# Reading a Binder Against mL67, One Substitution at a Time

Our target is mL67 from Schizosaccharomyces, a protein of the large subunit of the mitochondrial ribosome; the sequence may be one domain of it.

Target, mL67: MLEKNKYLYIFRHIQTNQVLLSQGNVLKKTALFQLPYPLQKPVAPNGMRPAKLRKDHWVPLLKVEFPNESMFQSVFMQLLNYRKYRSVQPLTSDLLKLPIPVRRRKIMRQEVPNTIADLADILNKEKFPENSVRLQLSDKSDSEYADWPPSVQIDSEEIKLSRGFREKTTVDEAR

Binder, the 64-residue starting design: QEVNFAYYPFGFSMIPIAEKAFKEAKKLKTEEEREEVIERIAKENGLGKRTTKRIIRVIIRILR

The two are predicted to dock like this:
């Protein structure tokens, strides 16, 4: 149940580097509708979504805390729209020359940097208060894909992959 | 050879800027001139330092 969600969770596939956007810290099977291709299987150009979610194949990429739900919803929808736009682009001649598996892998490898660049692009255009948007990455070097506005505070701590997105307070962990 | 900048990790709104920078850089002969025009176009459109550097790197590599 999502009452007032202000968190964006982004997952990365451990092998293909495909990306899933989520409102929750645990992926739901319906998130797979974001994918044009099933994971680790050949697909037609129009994509075919897998029937199963392999949660052990998806790890945290980043988490964003927005000031409120309205801002979260605006950013979330724009990211989904940008991802769709990129996914329907016509293949260029250099891509058409590649065998289909190689071409798909090359395109999928761009999903992580594209998503991060798109997130920053949206945040640079939105007029958020300084330090009002908290960003946490699983790999801080991924912040280098973009220029971040003053509204974004990048957390010094990386997301621990062994715990996923579930965050516990230090007091809770000590107990 | 055609180029589609939607395949590169530039923010969505920056794709048309990269396209413009590519068209102008393509008209020039030296890498120094190409880098200068790309940087100018990026600055005119308010792009940050990291994005500008990446656009330069991508376009210069394509034009080689």
């Amino acid at each position: 149940m999502l009452e007032k969600n202000k968190y964006l969770y982004i997952f990365r596939h451990i092998q293909t580097n495909q990306v899933l956007l989520s409102q929750g810290n645990v992926l739901k099977k319906t998130a797979l509708f974001q994918l044009p291709y099933p994971l680790q299987k050949p697909v037609a150009p129009n994509g075919m979504r897998p029937a199963k979610l392999r949660k052990d194949h998806w790890v945290p990429l980043l988490k964003v805390e927005f000031p409120n739900e309205s801002m979260f919803q605006s950013v979330f929808m724009q990211l989904l729209n940008y991802r769709k736009y990129r996914s329907v682009q016509p293949l260029t001649s250099d891509l058409l020359k590649l065998p289909i598996p190689v071409r798909r892998r090359k395109i999928m490898r761009q999903e992580v940097p594209n998503t991060i660049a798109d997130l920053a692009d949206i945040l640079n255009k939105e007029k958020f208060p300084e330090n009002s948007v908290r960003l946490q990455l699983s790999d801080k070097s991924d912040s280098e894909y973009a220029d971040w506005p003053p509204s974004v505070q990048i957390d010094s701590e990386e997301i621990k992959l062994s715990r996923g997105f579930r965050e516990k307070t230090t007091v809770d962990e000590a107990r | 050879q055609e180029v589609n900048f939607a395949y590169y990790p530039f923010g969505f709104s920056m794709i048309p800027i990269a396209e413009k920078a590519f068209k102008e850089a393509k008209k020039l002969k030296t890498e120094e001139e190409r880098e200068e025009v790309i940087e100018r176009i990026a600055k005119e459109n308010g792009l940050g330092k990291r994005t500008t550097k990446r656009i330069i790197r991508v376009i210069i590599r394509i034009l080689r």

Now the site. On the target, one patch runs through the helical residues Y82, Y85 and R86, past Q89 and T92, to L95. Beside it lies a helical face with K106, P113, N114, D118 and D121. A second patch, S143 to D147, ends in a loop. The binder meets the first region with its N-terminal loop, residues 2 to 11, and the start of helix 1. The start of helix 3, around K49 to R54, meets the second.

Please keep one thing in mind: the structures and the changes in binding are all computed, and none has been measured. Each trial is compared with the parent sequence, meaning the best design so far.

## 1. L28E + R50P

L28 sits in a binder loop and has no steady contact with the target. R50, in helix 3, reaches the backbone of the target's S143 with its side chain, lies against E144, A146 and D147, and bonds to D147 through its own backbone.

The pair is predicted to be very harmful, so the parent sequence stays. The model finds no settled placement for either new residue. Perhaps rigid proline disturbs the helix, or glutamate's charge disturbs the fold; this trial can't separate them.

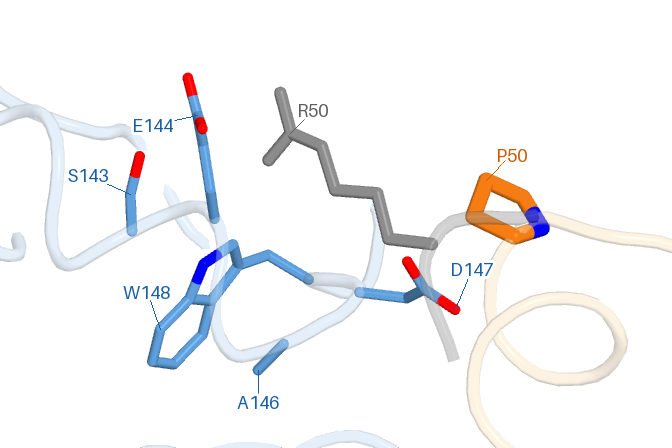
R50P in close-up, with the old side chain gray, the new one orange and the target's residues, including S143, E144 and D147, blue. The close-ups each come from a single predicted structure, whose polar contacts are dashed; the text goes by what most predictions agree on, which may be fewer bonds.

## 2. Y8W

Y8 is in the N-terminal loop, where its backbone hydrogen-bonds to the target's R86.

Tryptophan here is predicted to be very harmful, and we keep the parent sequence. The backbone bond is gone, and W8 only grazes the target's R86 and N114. The likely reason is size: the bulkier ring may not fit where tyrosine did.

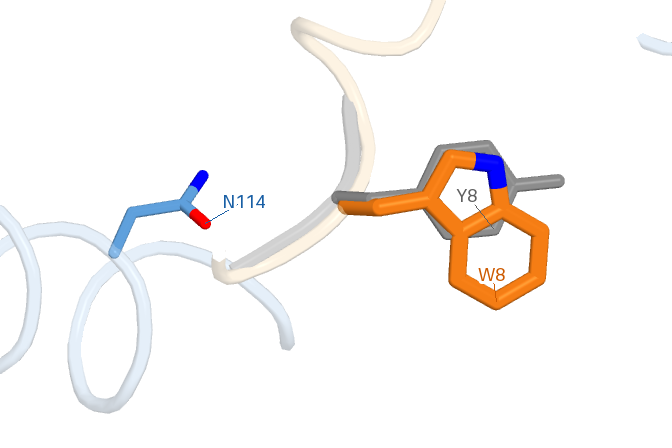
Y8W in close-up, with the target's N114.

## 3. S13N

S13 opens helix 1. Both its backbone and its side chain hydrogen-bond to the target's D121.

We can call this substitution harmful, by prediction, and it is not carried forward. N13 keeps both bonds and even rests against D121. The losses are elsewhere: F12's backbone bond to D121, and R50's bond to the backbone of S143. Asparagine is larger than serine, so it may be nudging its neighbour F12.

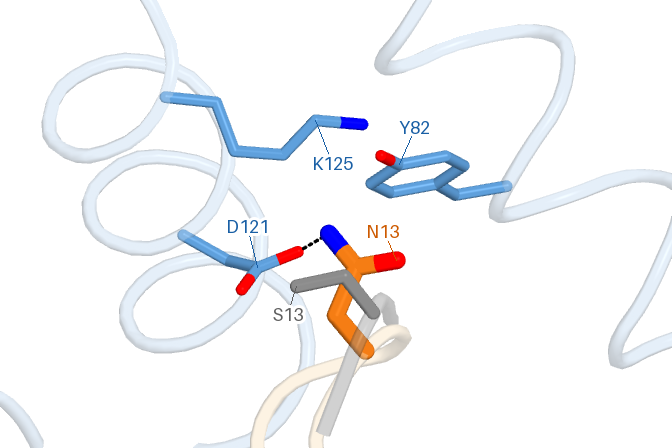
S13N in close-up, with the target's Y82, D121 and K125.

## 4. A6L + R50I

A6, in the loop, bonds to the target's R86 through its backbone and touches Q89. R50 is the helix 3 arginine from trial 1, with its contacts at S143 to D147.

Together these are predicted to be very harmful, and the parent sequence stands. L6 keeps the backbone bond and now lies against Y85 and Q89. I50 keeps its neighbours but loses the bond to S143's backbone. Nearby, N4 loses its hydrogen bond to Q89, and Y7 its contact there. Both new side chains are greasy and cannot hydrogen-bond, which may be costly beside such polar target residues.

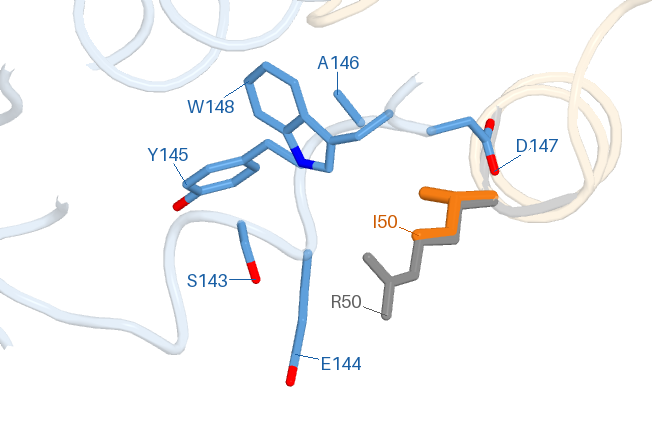
R50I in close-up, with the target's S143, E144, Y145, A146 and D147.

## 5. Y7W + T51I

In the loop, Y7's side chain bonds to the backbone of the target's Q89 and P90, and its ring lies against Q89, T92, L95 and I107. In helix 3, T51 bonds to D147 through both backbone and side chain.

The prediction is again very harmful, with no change to the parent sequence. W7 holds on to P90's backbone and finds L91, but loses the bond to Q89's backbone. I51 merely brushes D147. Isoleucine has no side-chain group to hydrogen-bond with D147, a probable part of the cost, though the two substitutions are not separated.

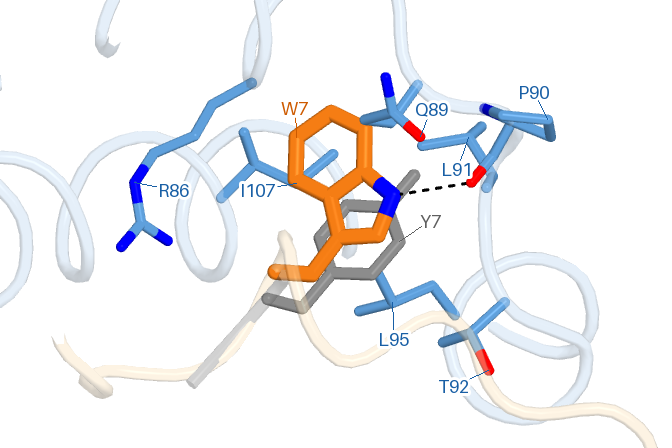
Y7W in close-up, with the target's Q89, P90, T92, L95 and I107.

## 6. N4H + K49E

N4, another loop residue, hydrogen-bonds to the side chain of the target's Q89. K49, at the start of helix 3, bonds to D147 through its backbone.

This pair is predicted to be harmful, and it is set aside. H4 gives up Q89 and settles against P90 and T92, while E49 keeps the backbone bond. One plausible cost is charge: E49 brings a negative group near D147, which is negative too. The histidine may contribute as well.

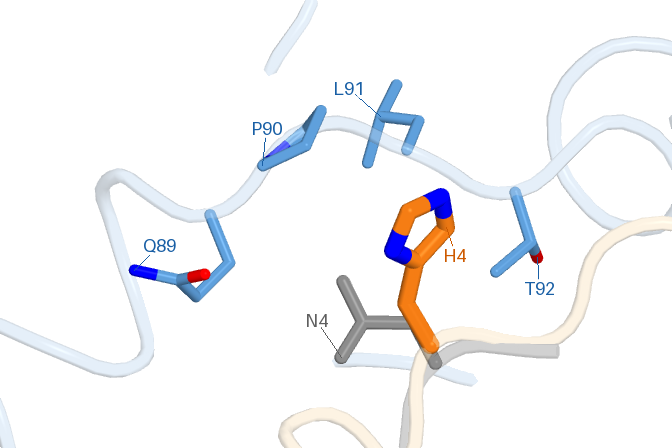
N4H in close-up, with the target's Q89, P90, L91 and T92.

## 7. G11W + T51K

G11 is the loop glycine just before helix 1, skimming the target's R86, A117, D118 and D121. T51 is the helix 3 threonine that bonds twice to D147.

Expect a large loss: the pair is predicted to be very harmful, and the parent sequence is unchanged. Neither new residue gets a placement we can trust. Tryptophan is the largest side chain and glycine has none, so crowding at position 11 is a fair guess, but T51K may share the blame.

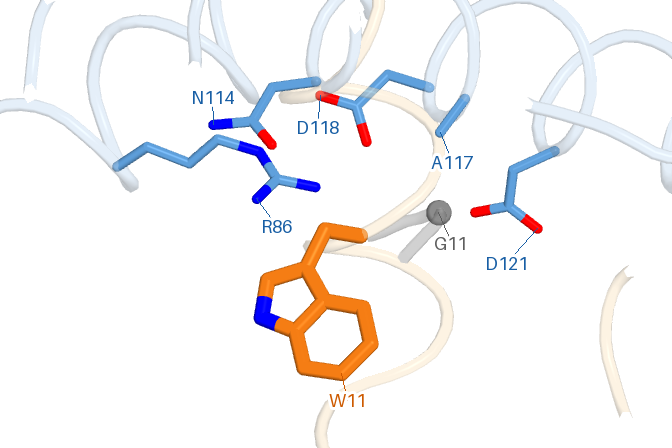
G11W laid onto the earlier design's pose, with the target's R86, N114, A117, D118 and D121.

## 8. P9D

P9 sits in the loop against the target's P113, one nonpolar ring near another.

Aspartate in its place is predicted to be very harmful, so we do not keep it. D9 still touches P113, and N4 gains a bond to P90's backbone, but F12 loses its backbone bond to D121. A charged side chain is probably a poor partner for a greasy proline.

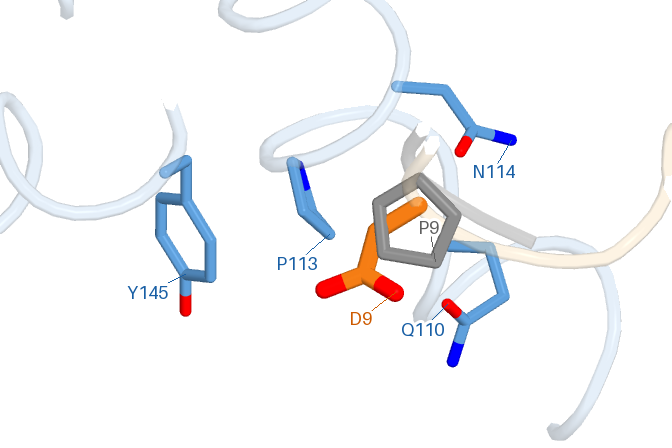
P9D in close-up, with the target's Q110, P113, N114 and Y145.

## 9. R54K

R54 lies further along helix 3. Its side chain bonds to the backbone of the target's E144 and rests against Y145.

This one is predicted to be harmless, with about the same binding, and the parent sequence stays in place. K54 bonds to the backbone of Y145 instead. R50 loses its bond to S143's backbone, while P9 and S13 pick up contacts with N114 and K125. Lysine keeps the positive charge, which may be why the swap is tolerated.

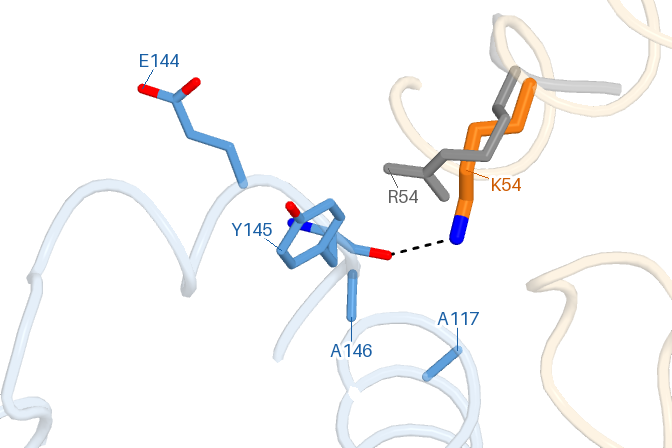
R54K in close-up, with the target's A117, E144, Y145 and A146.

## 10. Q1R + P9R

Q1, at the binder's N-terminus, has no steady contact with the target. P9 is the loop proline against P113.

The two are predicted to be very harmful together, and they are dropped. R1 still finds no steady partner, and R9 still touches P113. Y8 and K49 lose their backbone bonds, to R86 and D147. As with aspartate in trial 8, a charge against a nonpolar proline is the likely problem, now with the opposite sign.

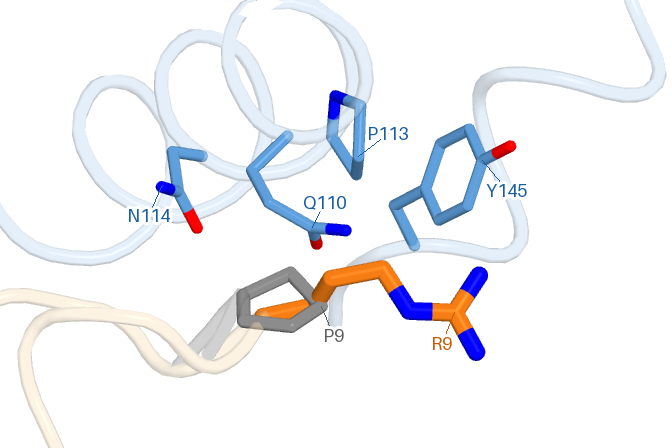
P9R in close-up, with the target's Q110, P113, N114 and Y145.

## 11. F10T + G11E

F10's recorded contact is a backbone hydrogen bond to the target's R86. Its loop neighbour G11 only skims the surface near A117 and D121.

A large loss is forecast: the pair is predicted to be very harmful, and the parent sequence remains. T10 bonds through its backbone to both R86 and N114. E11 touches A117 but comes close to D121, and two negative charges repel, the likeliest trouble here. The part played by F10T stays open.

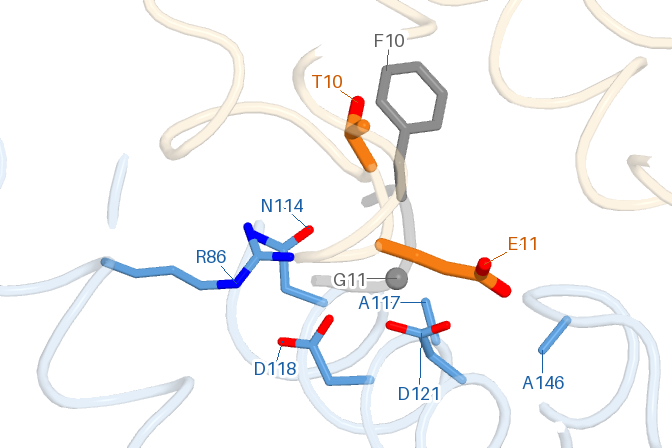
F10T + G11E in close-up, with the target's R86, N114, A117, D118 and D121.

## 12. A6S

Back to A6, with its backbone bond to the target's R86 and its contact with Q89.

Small as it is, this substitution is predicted to be harmful, and it goes no further. S6 keeps both contacts. What disappears is nearby: E2's contact with T92 and N4's bond to Q89. The contacts at position 6 itself do not explain the loss.

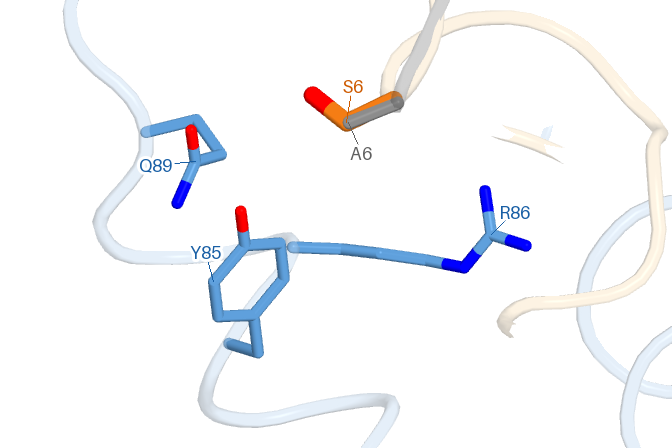
A6S in close-up, with the target's Y85, R86 and Q89.

## 13. K49P + R50T

Both residues are at the start of helix 3. K49 bonds to the target's D147 through its backbone; R50 does the same, and its side chain also reaches S143's backbone and lies along E144, A146 and D147.

The double substitution is predicted to be harmless, binding about as well as before, and the parent sequence is retained. P49 only grazes D147. T50 loses S143 and E144, yet keeps its backbone bond to D147 and adds a side-chain one. That new polar contact may offset what is lost.

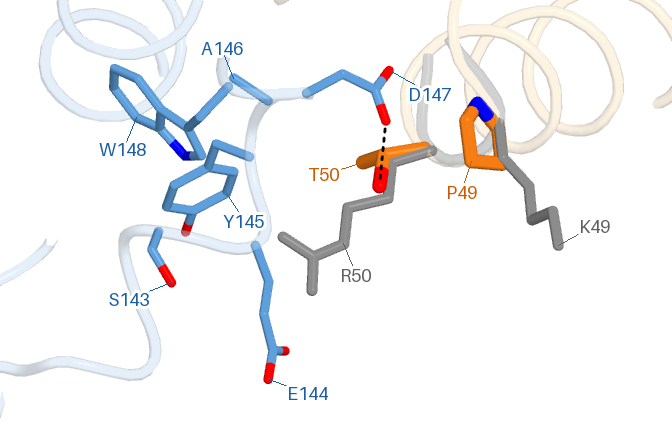
K49P + R50T in close-up, with the target's S143, E144, Y145, A146 and D147.

## 14. A6L + G48A

A6 we know. G48 is the loop residue just before helix 3, and it only grazes the target's D147.

The outcome is predicted to be very harmful, and the parent sequence holds. L6 spreads over Y85, R86 and Q89, and A48 now rests against D147. N4 and Y7 lose their contacts with Q89, as they did with A6L in trial 4. Greasy leucine again offers nothing for hydrogen bonding, a likely weakness, though G48A may matter too.

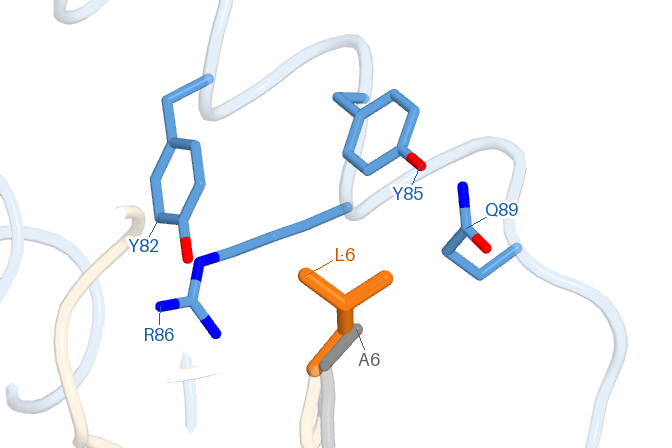
A6L in close-up, with the target's Y82, Y85, R86 and Q89.

## 15. P9L + S13Y

P9 leans on the target's P113, and S13 bonds to D121 through backbone and side chain.

Changing both is predicted to be very harmful, and neither is kept. The model cannot place either residue with confidence. Tyrosine is far larger than serine, so crowding at the start of helix 1 is a reasonable suspicion; the role of P9L is unresolved.

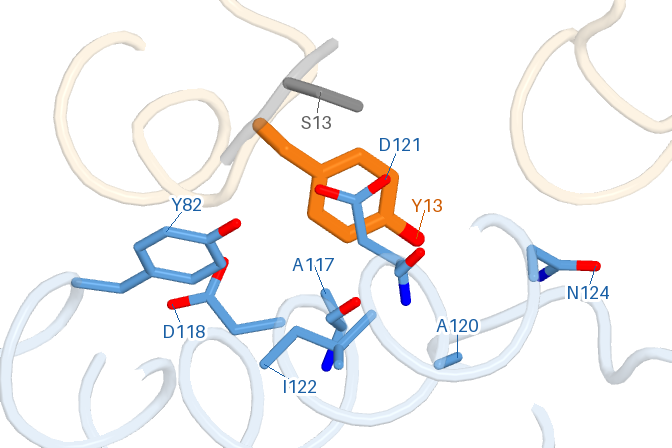
S13Y laid onto the earlier design's pose, with the target's Y82, D118, D121 and N124.

## 16. Y7E + F10I

Y7 is the loop tyrosine spread over the target's Q89, T92, L95 and I107, with bonds to the backbone of Q89 and P90. F10 bonds to R86 through its backbone.

This pair is predicted to be very helpful, and it becomes the new parent sequence. On its own, E7 looks poorer, touching only L95, while I10 keeps the backbone bond. Around them, E2 gains a bond to S93, N4 one to P90's backbone, and F12 a contact with R86. Both new side chains are smaller, which may let the neighbours settle. We cannot say which one matters more.

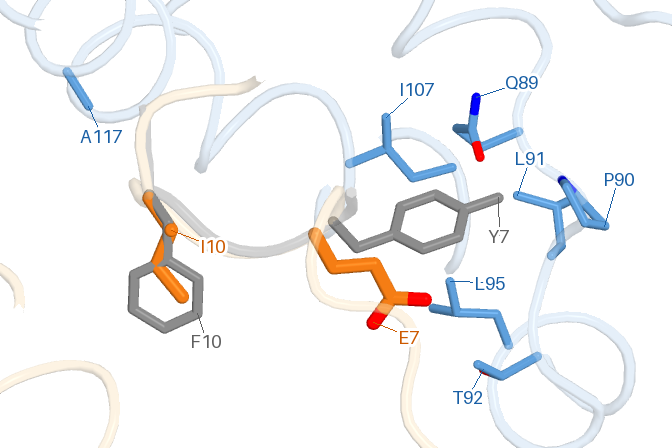
Y7E + F10I in close-up, with the target's Q89, P90, T92, L95 and I107.

## 17. A6Q

In this parent sequence, A6 still bonds to the target's R86 through its backbone and touches Q89.

Glutamine is predicted to be helpful, and it is carried forward. Its side chain hydrogen-bonds to R86 and lies against it, while its backbone turns to N114. E7 now forms a salt bridge with K106, though Y8 loses its backbone bond to R86. Glutamine is both polar and long, which probably lets it reach R86 where alanine could not.

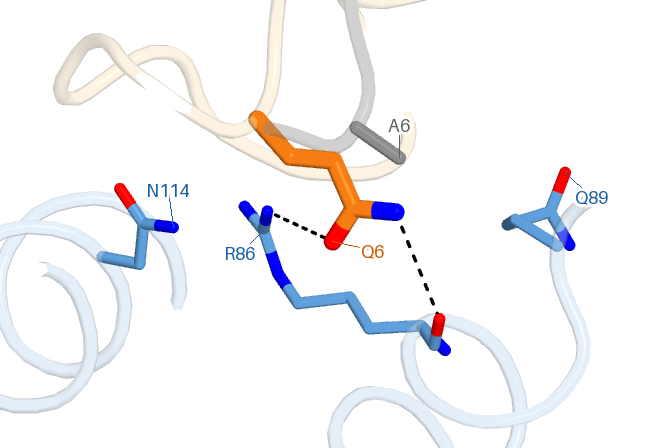
A6Q in close-up, with the target's R86, Q89 and N114.

## 18. F12D

F12, at the start of helix 1, lays its ring against the target's Y82, Y85, R86 and Q89, and its backbone bonds to D118 and D121.

Aspartate is predicted to be very harmful here, and the parent sequence stays. No reliable placement emerges. The aromatic ring is gone, and a negative charge arrives near two target aspartates, so repulsion is a likely factor.

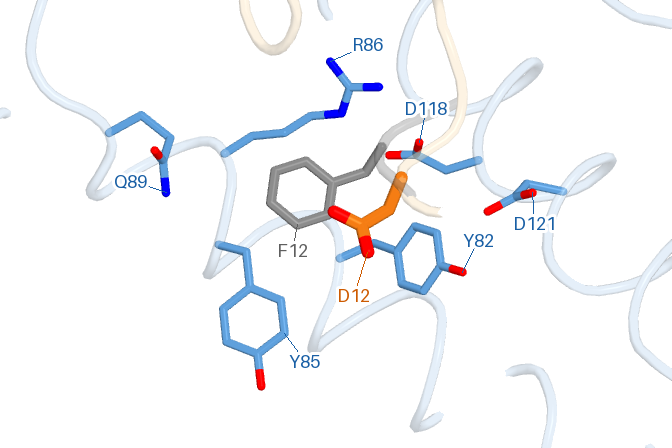
F12D in close-up, with the target's Y82, Y85, R86, D118 and D121.

## 19. E2I + F12H

E2, near the start of the loop, touches the target's T92 and bonds to S93, both backbone and side chain. F12 is the aromatic residue of trial 18.

The two are predicted to be very harmful, and they are not adopted. I2 has no steady contact. H12 keeps Y82, Y85 and its backbone bonds, but loses R86 and Q89. Q6's side-chain bond to R86 and E7's salt bridge also vanish. Isoleucine cannot hydrogen-bond to S93 with its side chain, which may be part of the cost.

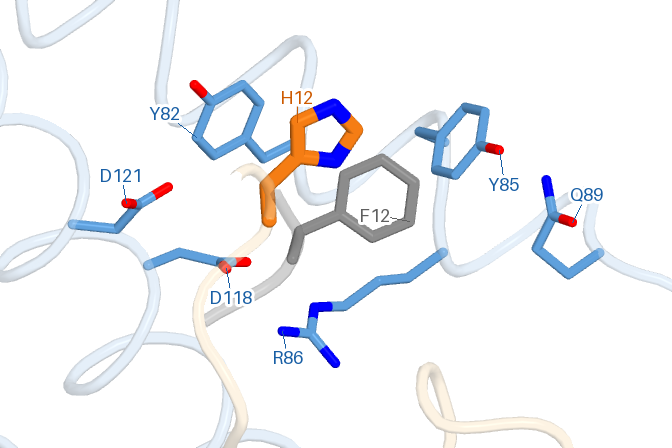
F12H in close-up, with the target's Y82, Y85, R86, Q89, D118 and D121.

## The design we end with

The best design is the parent sequence from trial 17. It carries A6Q, Y7E and F10I, and its predicted gain over the start is large.

Final binder: QEVNFQEYPIGFSMIPIAEKAFKEAKKLKTEEEREEVIERIAKENGLGKRTTKRIIRVIIRILR

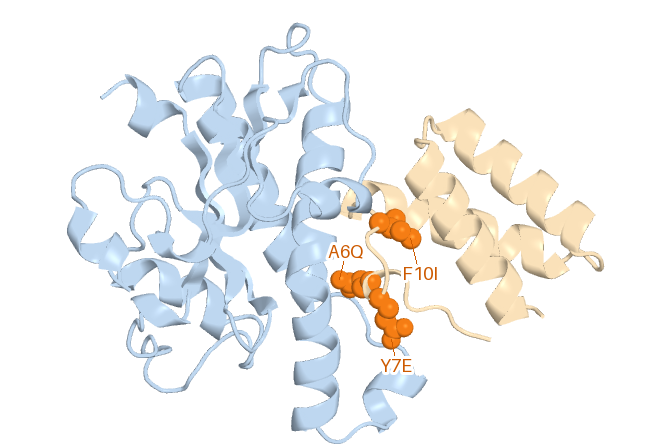
The whole final complex, with the target pale blue, the binder pale orange and the side chains that differ from the start shown as orange spheres.

## What this target wants from a binder

These are the preferences of the predictions; whether any of these designs really binds is unknown.

In the binder's loop, position 6 favors a long polar side chain that can reach the target's R86. Glutamine helps on its own, serine does not, and leucine appears only in harmful pairs. Position 7 seems to suit glutamate, near K106, and position 10 isoleucine, but those two arrived together. Keep E2 for S93, with some doubt, since its replacement was tested only alongside F12H.

Position 8 prefers tyrosine to tryptophan. Position 9 favors proline against P113: aspartate is harmful alone, and arginine and leucine in pairs. Position 11 is best left as glycine, though both replacements there had company.

At the start of helix 1, position 12 wants a greasy aromatic ring against Y82 and Y85, and position 13 a small serine beside D121. In helix 3, T51 looks worth keeping for D147, again on evidence from pairs. Positions 49 and 50 are more forgiving, since K49P + R50T is harmless, but other changes there sit in harmful pairs. Position 54 accepts lysine for arginine.

What to avoid: negative charge near D118, D121 and D147, charge against P113, and bulk where the loop runs into helix 1.